A tyrosine on a strand of this HAD-like domain protein offered an aromatic ring, a hydroxyl and a stretch of backbone for a binder to meet. Around it lay more aromatic side chains, a few helices and loops rich in aspartate. The binder was a nanobody, edited by a script that built each mutant from the best design so far, called the reference. All structures and effects on binding here were computed, and none was tested in the lab.

Target: MKIIFLDIDGVLNNAMDIDEHQDVMLNGEYYGFYSPRCVDRLNSLTEKTGASIVLGSVWRSGLTIDEINELFTNMGINAKCIGKTDELHQRWAFRGNEIHKWMIDNKELIGSYYDFRSYVILDDDTDMLMWHNNNYVNCDPEIGMTDRTVSKAQAILNHAPCHDAGQEFI

Starting nanobody: DVQLVESGGGVVQPGGSLRLSCVASGYESSITDAGWYRQAPGKEREKVAHINRKGIAYYADSAKGRFTISRDESKNTVYLQMNSLRPEDTAAYYCRARVSDRPAYYWGQGTLVTVSS

This is the structural model for those sequences.
């Protein structure tokens, strides 16, 4: 199983493409906006890898998984959302802690979190746990998800060398 | 419930400045991310600026270098500082924001900006 832990703000929307952003509706209400170019890159990644999505964005708040998949359809995201991370509070409110908790809670799906390496984190936030560093692709919120992001993420999901010199996974 | 109230619009000469404010009020109404849109007569509504939950600002090409979006958490307010105003900036300006743990955006009622000599 291959998993993308996905943020939306700064990944599927960006400062560069603000004039070309598309609005998205859910249940007849305006919900947010996205860059069609960034969504196309996510779809390229998921088509090449077969990865499923776990949503960690503020966009997940108050939504069921079915509603998130409806939102994805309305944004043109082809991959399936299979879960969302919990929203932690106080000293635990780091993206890396939220991802780590999801992995612990879902061991029936992924096995031990120590052994599960077929995942990538796509996020513009830098608050990851140290042992996630090999599975993290930091997005620049100015540009969002790029073709280099796709190459790095694909290499991580497939355990293959990255041949592109874009943003480096640290 | 949650309300966004815009202010600061008005009539100004070309080259002038205005500061728009958008105040959120209501139960659990802390702004997390916000933006400004505008609509001129006979035109489609367009994005002008956005500030995300991390405080990173995004600008349309028409606004870059002239407009500044900012957020004051202590006042639960988002600002748009508009400098070097041009007649083509004449529009109704709308605030849009998410608040607290709520995923959907709320809209303000709009404030009119007129740039004319």
């Amino acid at each position: 199983m291959k998993i993308i832990f996905l943020d939306i703000d700064g990944v599927l929307n960006n400062a560069m493409d603000i004039d070309e952003h598309q609005d998205v509706m859910l249940n007849g209400e305006y919900y947010g906006f996205y860059s069609p170019r960034c969504v196309d890159r996510l779809n390229s990644l998921t088509e090449k890898t077969g990865a499923s999505i776990v949503l960690g964005s503020v966009w997940r708040s108050g939504l069921t998984i079915d509603e998130i998949n409806e939102l994805f359809t309305n944004m043109g995201i082809n991959a399936k959302c299979i879960g969302k991370t919990d929203e932690l509070h106080q000293r635990w409110a780091f993206r890396g802690n939220e991802i780590h908790k999801w992995m612990i809670d879902n061991k029936e799906l992924i096995g031990s979190y120590y052994d599960f390496r077929s995942y990538v984190i796509l996020d513009d936030d830098t608050d990851m746990l140290m042992w996630h560093n090999n599975n993290y692709v930091n997005c620049d919120p100015e540009i969002g998800m790029t073709d280099r992001t796709v190459s790095k993420a694909q290499a991580i999901l497939n355990h293959a060398p990255c041949h592109d010199a874009g943003q480096e996974f640290i | 419930d949650v309300q966004l109230v815009e202010s600061g619009g008005g009539v100004v000469q070309p080259g002038g400045s205005l500061r728009l404010s958008c105040v959120a009020s209501g139960y659990e109404s802390s702004i997390t991310d916000a933006g400004w849109y505008r609509q001129a007569p006979g035109k489609e509504r367009e994005k002008v600026a956005h500030i995300n939950r991390k405080g990173i600002a995004y600008y349309a090409d028409s606004a870059k270098g002239r407009f500044t979006i900012s957020r004051d958490e202590s006042k639960n307010t988002v600002y748009l500082q508009m400098n070097s105003l041009r007649p083509e900036d004449t529009a109704a300006y709308y605030c849009r924001a998410r608040v607290s743990d709520r995923p959907a955006y709320y809209w303000g009622q709009g404030t009119l900006v007129t740039v004319s000599s």

Numbering runs sequentially along each chain, and edited residues always belong to the nanobody.

The first mutant changed Arg96 to Tyr and Tyr105 to Met in CDR3, and its predicted affinity was far higher. Arg96 had hydrogen-bonded to the target's Tyr30 and packed on Tyr30 and Phe33, while Tyr96 simply packed on Tyr30. Met105 covered less of that strand than the old ring but made a backbone-to-backbone hydrogen bond with Tyr30. The nanobody's Tyr37 also settled against Tyr30 and bonded to the target's Asp23. A closer fit around Tyr30 may explain the gain, though neither edit could take sole credit. This became the reference.

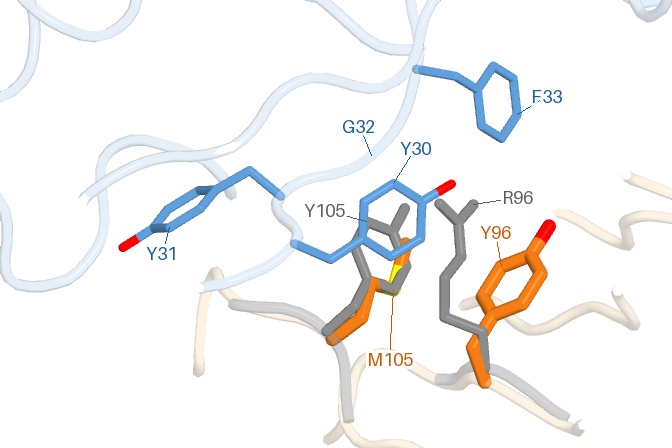
Arg96 to Tyr and Tyr105 to Met beside Tyr30, Tyr31, Gly32 and Phe33, with old side chains gray, new ones orange and target residues blue. These views use one predicted model apiece and draw its polar contacts as dashes; the discussion ignores those that don't recur across predictions.

Changing His50 to Ile in CDR2 made predicted binding far weaker. Isoleucine kept histidine's contact with the target's Phe33 and added Ile18, so the contacts did not explain the drop. The flat, polar ring may have fitted better.

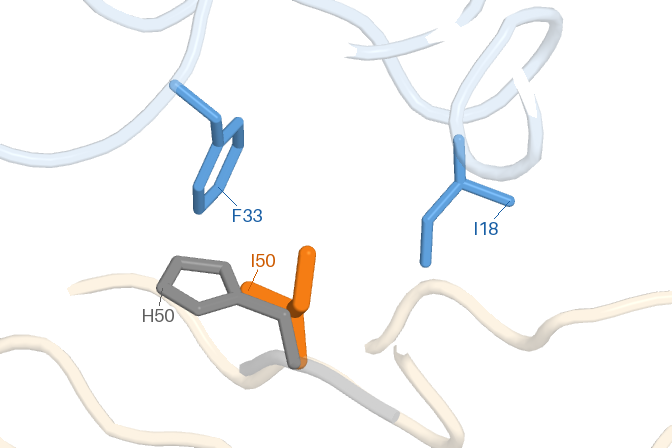
His50 to Ile beside the target's Ile18 and Phe33.

Pro103 to Arg, in CDR3, scored far below the reference. Proline had rested on the target's Tyr31, Trp59 and Ser61. Arginine bonded to Tyr31 and reached Leu63 and Glu67, forming a salt bridge with the latter, but left Trp59 and Ser61. The nanobody's Arg98 lost its packing on Val58 and Trp59 too, suggesting that the long side chain disturbed the loop.

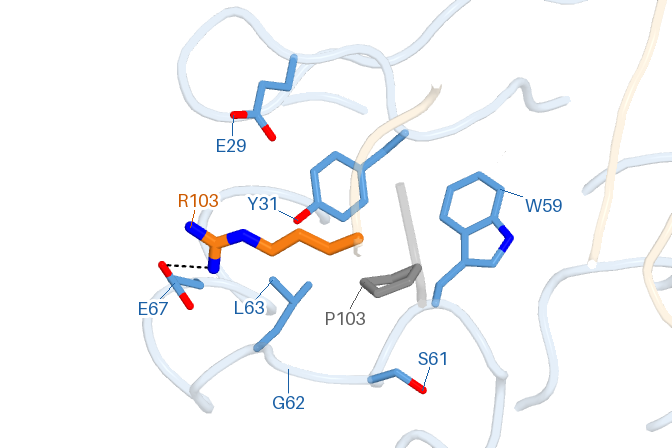
Pro103 to Arg among the target's Tyr31, Trp59, Ser61, Leu63 and Glu67.

With Arg98 changed to Lys in CDR3, predicted affinity was far lower. Lysine kept a hydrogen bond to the backbone of the target's Tyr31 but lost the salt bridge to Asp9 and the packing on Val58 and Trp59. Charge alone apparently could not replace arginine's reach and flat guanidinium group.

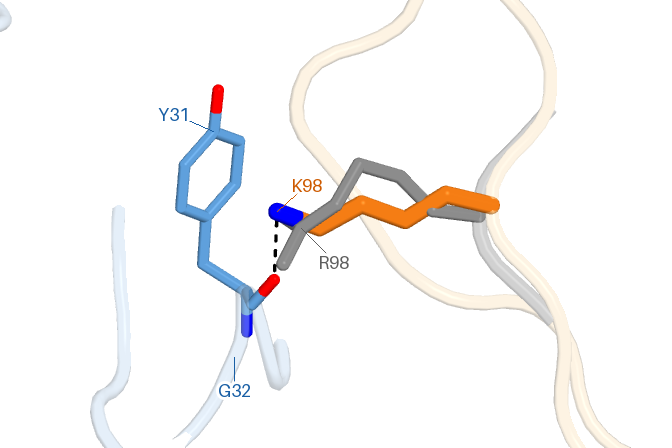
Arg98 to Lys near the target's Tyr31 and Gly32, with the old binder laid onto the new pose.

Tyr59 to His, in CDR2, left predicted binding about the same. Both rings only grazed the target's Ile18, so little seemed to depend on them. The reference kept its tyrosine.

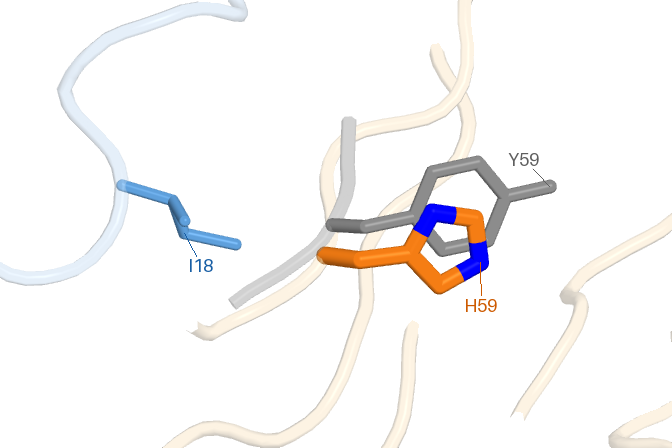
Tyr59 to His near the target's Ile18.

The next mutant paired Asp33 to Gln in CDR1 with Pro103 to Ala, and predicted binding was stronger. Glutamine hydrogen-bonded to the target's Asp9, where aspartate had put like charges close together. Alanine kept the packing on Tyr31 and Trp59, added Leu63 and formed a backbone hydrogen bond with Ser61. Unlike proline, it has a backbone NH to donate. The nanobody's Tyr58 also gained a bond to Asn13. Both edits entered the reference, their separate contributions still unknown.

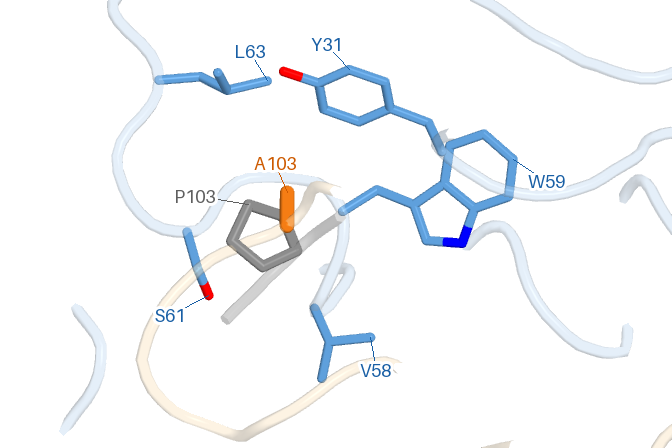
Pro103 to Ala beside the target's Tyr31, Trp59, Ser61 and Leu63.

Ile56 to Leu with Tyr58 to Glu, both in CDR2, scored far below that reference. Tyr58 had bonded to the target's Asn13 and lain across Asn14, Ala15, Ile18 and Phe33. Glutamate kept only Ile18 and Phe33 and brought its negative charge near Asp23, while Leu56 left Pro141 for the patch the tyrosine had covered. The pose shifted, and the nanobody's Tyr37 lost its hydrogen bonds.

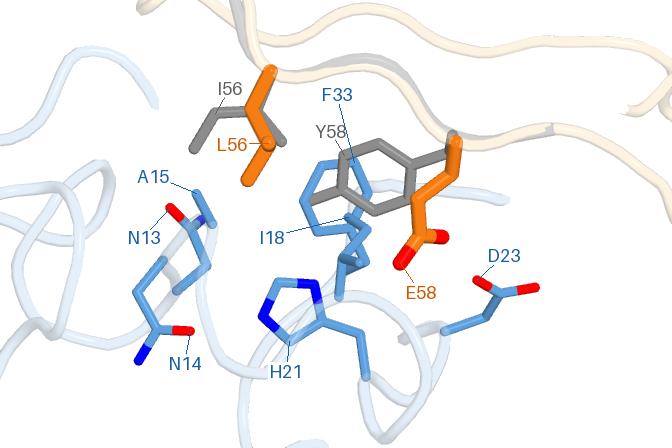
Ile56 to Leu and Tyr58 to Glu near the target's Asn13, Ile18, Asp23 and Phe33, with the old binder laid onto the new pose.

Predicted affinity was also far lower for Tyr58 to Pro alone. Proline touched the target's Ala15 and Ile18 but gave up Asn13, Asn14 and Phe33, and CDR3 lost contacts as well. The site seemed to need tyrosine's broad ring and hydroxyl.

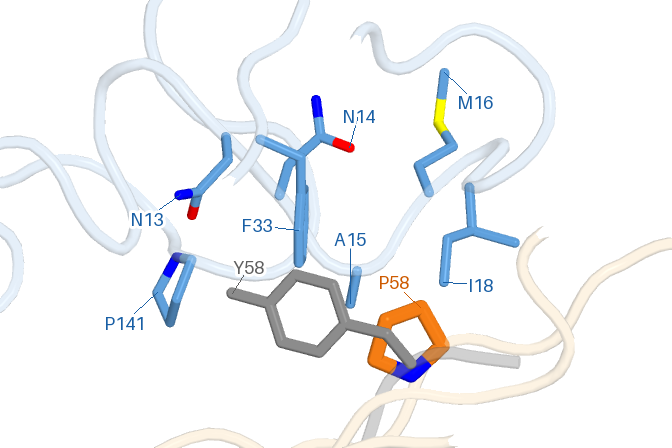
Tyr58 to Pro beside the target's Asn13, Asn14, Ala15, Ile18 and Phe33.

Met105 to Phe scored level with the reference and was not kept. Phenylalanine preserved the backbone bond to the target's Tyr30 and the packing on Tyr30 and Tyr31, adding Gly32. Either hydrophobic side chain appeared to serve.

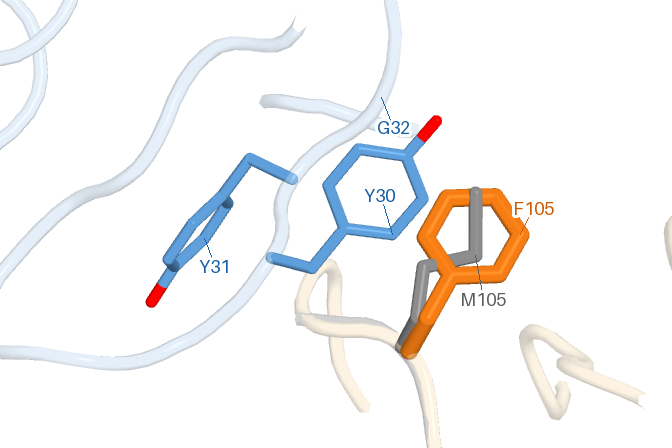
Met105 to Phe along the target's Tyr30, Tyr31 and Gly32.

Combining Tyr96 to Phe with Arg102 to Lys in CDR3 gave far weaker predicted binding. Phe96 still packed on the target's Tyr30 and added Phe33, but Lys102 lost arginine's salt bridge to Glu29 and merely brushed Ser61. The nanobody's Lys54 also let go of Asp124. The missing bridges were plausible causes, though the lost hydroxyl could have mattered too.

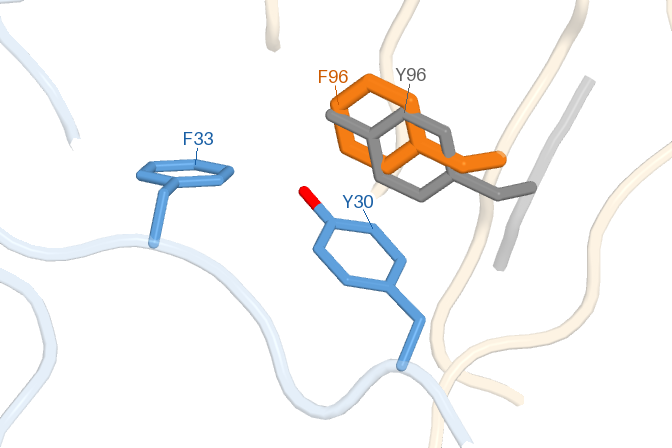
Tyr96 to Phe beside the target's Tyr30 and Phe33.

For Tyr96 to Asn with Arg98 to Tyr, predicted affinity was far lower. The model could not place this mutant reliably, so its contacts were unknown. The edits had removed both a ring that lay on the target's Tyr30 and the arginine that spanned Asp9, Val58 and Trp59.

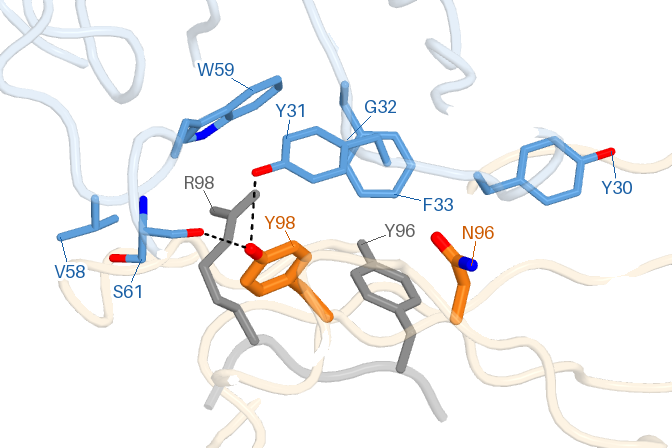
Tyr96 to Asn and Arg98 to Tyr with the target's Tyr30, Tyr31, Val58 and Trp59.

Ala57 to Leu and Tyr58 to Arg together scored far below the reference. Position 57 hardly met the target with either side chain. Arg58 formed a salt bridge with the target's Asp23 and bonded to the backbone of Ile18 and His21, but abandoned Asn13, Asn14 and Ala15. The pose moved and the nanobody's Tyr37 lost its bonds to Asp23 and Tyr30, a cost the new polar contacts apparently did not cover.

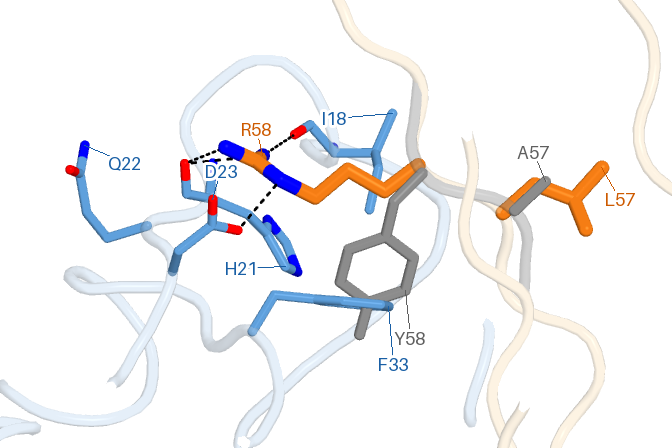
Ala57 to Leu and Tyr58 to Arg near the target's Ile18, His21, Asp23 and Phe33, with the old binder laid onto the new pose.

Predicted binding was far weaker when Tyr96 to Phe came with Ala103 to Val. Phe96 stayed on the target's Tyr30. Valine, in a shifted pose, touched Ser61 and Gly62 but lost the backbone bond and the packing on Tyr31, Trp59 and Leu63. Its branched side chain may have been too bulky, although the edits were not separated.

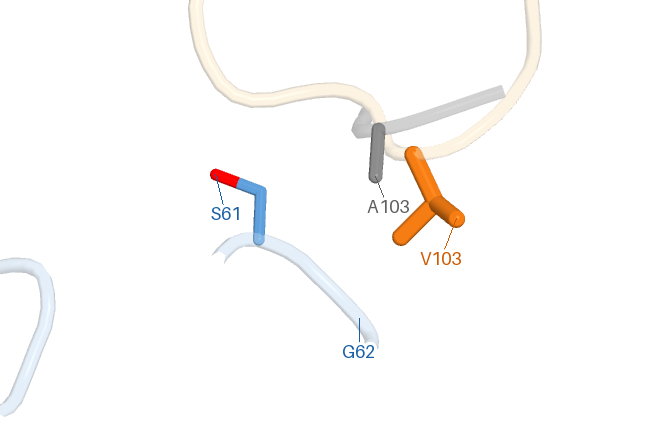
Ala103 to Val beside the target's Ser61 and Gly62, with the old binder laid onto the new pose.

His50 to Ile returned alongside Arg102 to Ser, and predicted affinity was far lower. No dependable pose emerged. Ile50 had already fared poorly alone, and serine could not replace a salt bridge to the target's Glu29.

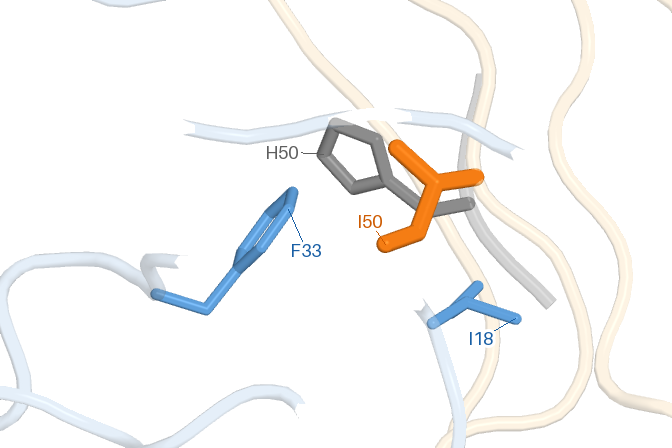
His50 to Ile with the target's Ile18 and Phe33.

Arg102 to His with Met105 to Gln scored far below the reference, again with an uncertain pose. Histidine is shorter than arginine and mostly neutral, probably a poor partner for the target's Glu29. Glutamine put a polar group where methionine had packed on Tyr30 and Tyr31. Either could have been responsible.

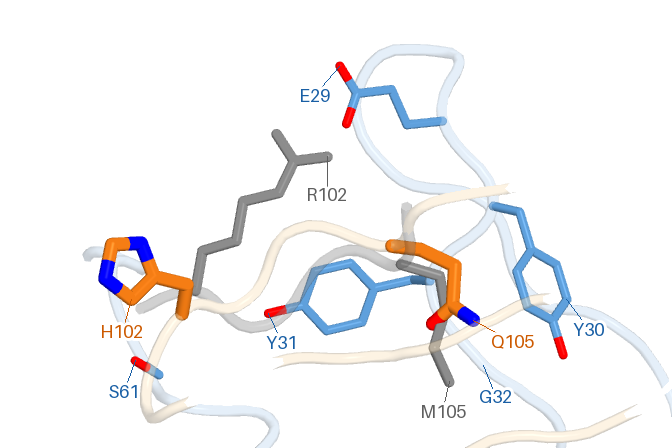
Arg102 to His and Met105 to Gln with the target's Glu29, Tyr30 and Tyr31.

Changing Gln33 back to Asp made predicted binding stronger, and this became the reference. The contacts offered little explanation: a hydrogen bond to the target's Asp9 gave way to neighboring like charges, while the nanobody's Asp61 gained packing on Asp19. The reversal did isolate Pro103 to Ala as the source of that earlier pair's gain.

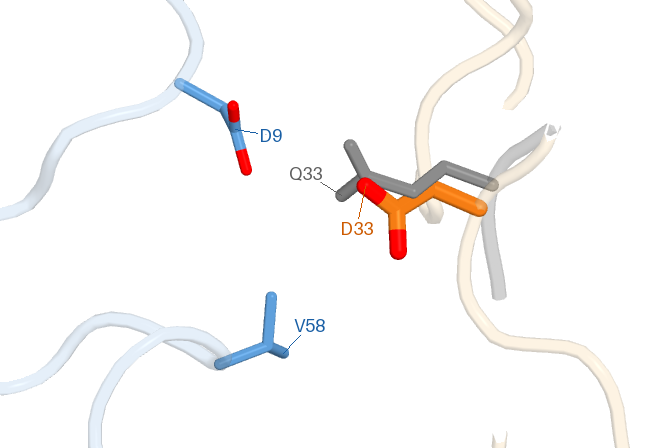
Gln33 to Asp near the target's Asp9 and Val58.

Arg102 to Thr with Ala104 to Asn, both in CDR3, had far lower predicted affinity. Threonine lost the bridge to the target's Glu29 and only skimmed Ser61. Asparagine found no lasting contact where alanine had packed on Glu29 and Tyr31, and the nanobody's Arg98 came off Trp59. The loop appeared to have loosened.

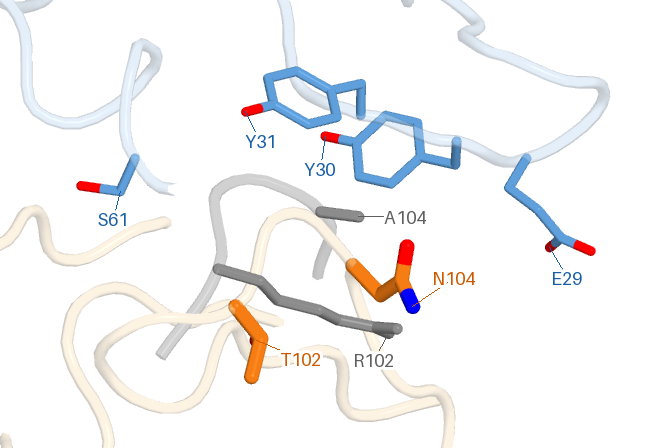
Arg102 to Thr and Ala104 to Asn near the target's Glu29, Tyr31 and Ser61.

Asp33 to Ile made predicted binding far weaker. It removed the like charge near the target's Asp9, but isoleucine scarcely touched that residue. The nanobody's Lys54 lost its bridge to Asp124, and its Tyr58 came off Ile18. This position seemed to prefer a polar side chain.

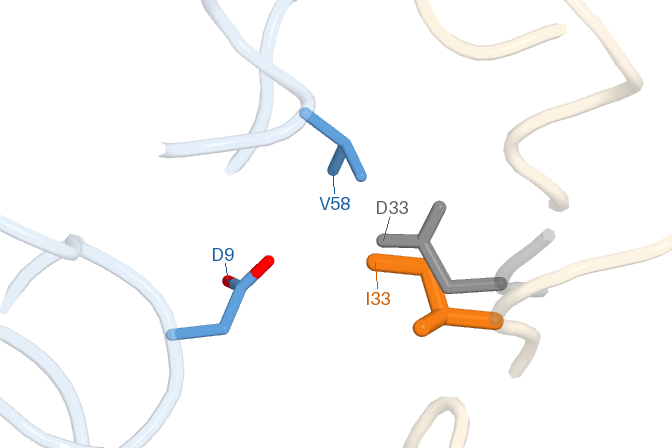
Asp33 to Ile near the target's Asp9 and Val58.

The best design overall carried Arg96 to Tyr, Pro103 to Ala and Tyr105 to Met. It scored far above the start, with a confidently modeled interface.

Final nanobody: DVQLVESGGGVVQPGGSLRLSCVASGYESSITDAGWYRQAPGKEREKVAHINRKGIAYYADSAKGRFTISRDESKNTVYLQMNSLRPEDTAAYYCYARVSDRAAMYWGQGTLVTVSS

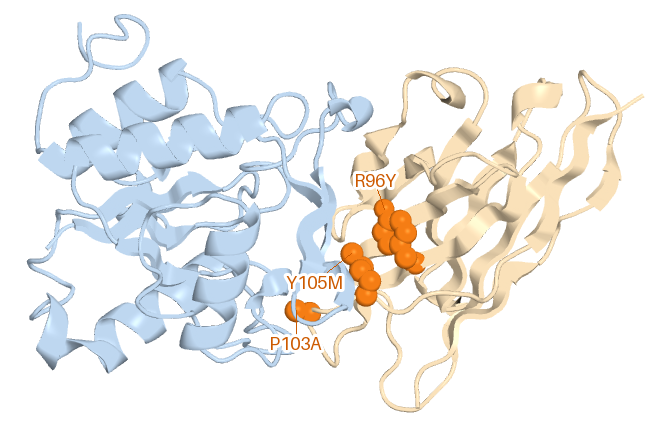
The final complex, with the target pale blue, the binder pale orange and side chains that differ from the start as orange spheres.

The predictions favored a binder that surrounded the target's Tyr30 with Tyr37, Tyr96, Trp107 and a hydrophobic Met or Phe at 105, backbone bonded to backbone. They favored a small alanine at 103 against the target's Tyr31, Trp59 and Ser61, and arginine at 98 along Val58 and Trp59. Arginine at 102 paired with the target's Glu29, and every mutant replacing it scored far lower, though always with a second edit. Outside CDR3, the preferred residues were His50 on the target's Phe33, Tyr58 across Asn13, Asn14, Ala15 and Ile18, and Asp33 despite the nearby Asp9. The binder's Lys47 and Lys54, never varied, met Asp23 and the run from Asp123 to Asp125.

The predictions argued against bulk at 103, lysine at 98, isoleucine at 33 or 50, and losing the ring at 58, even for a new salt bridge.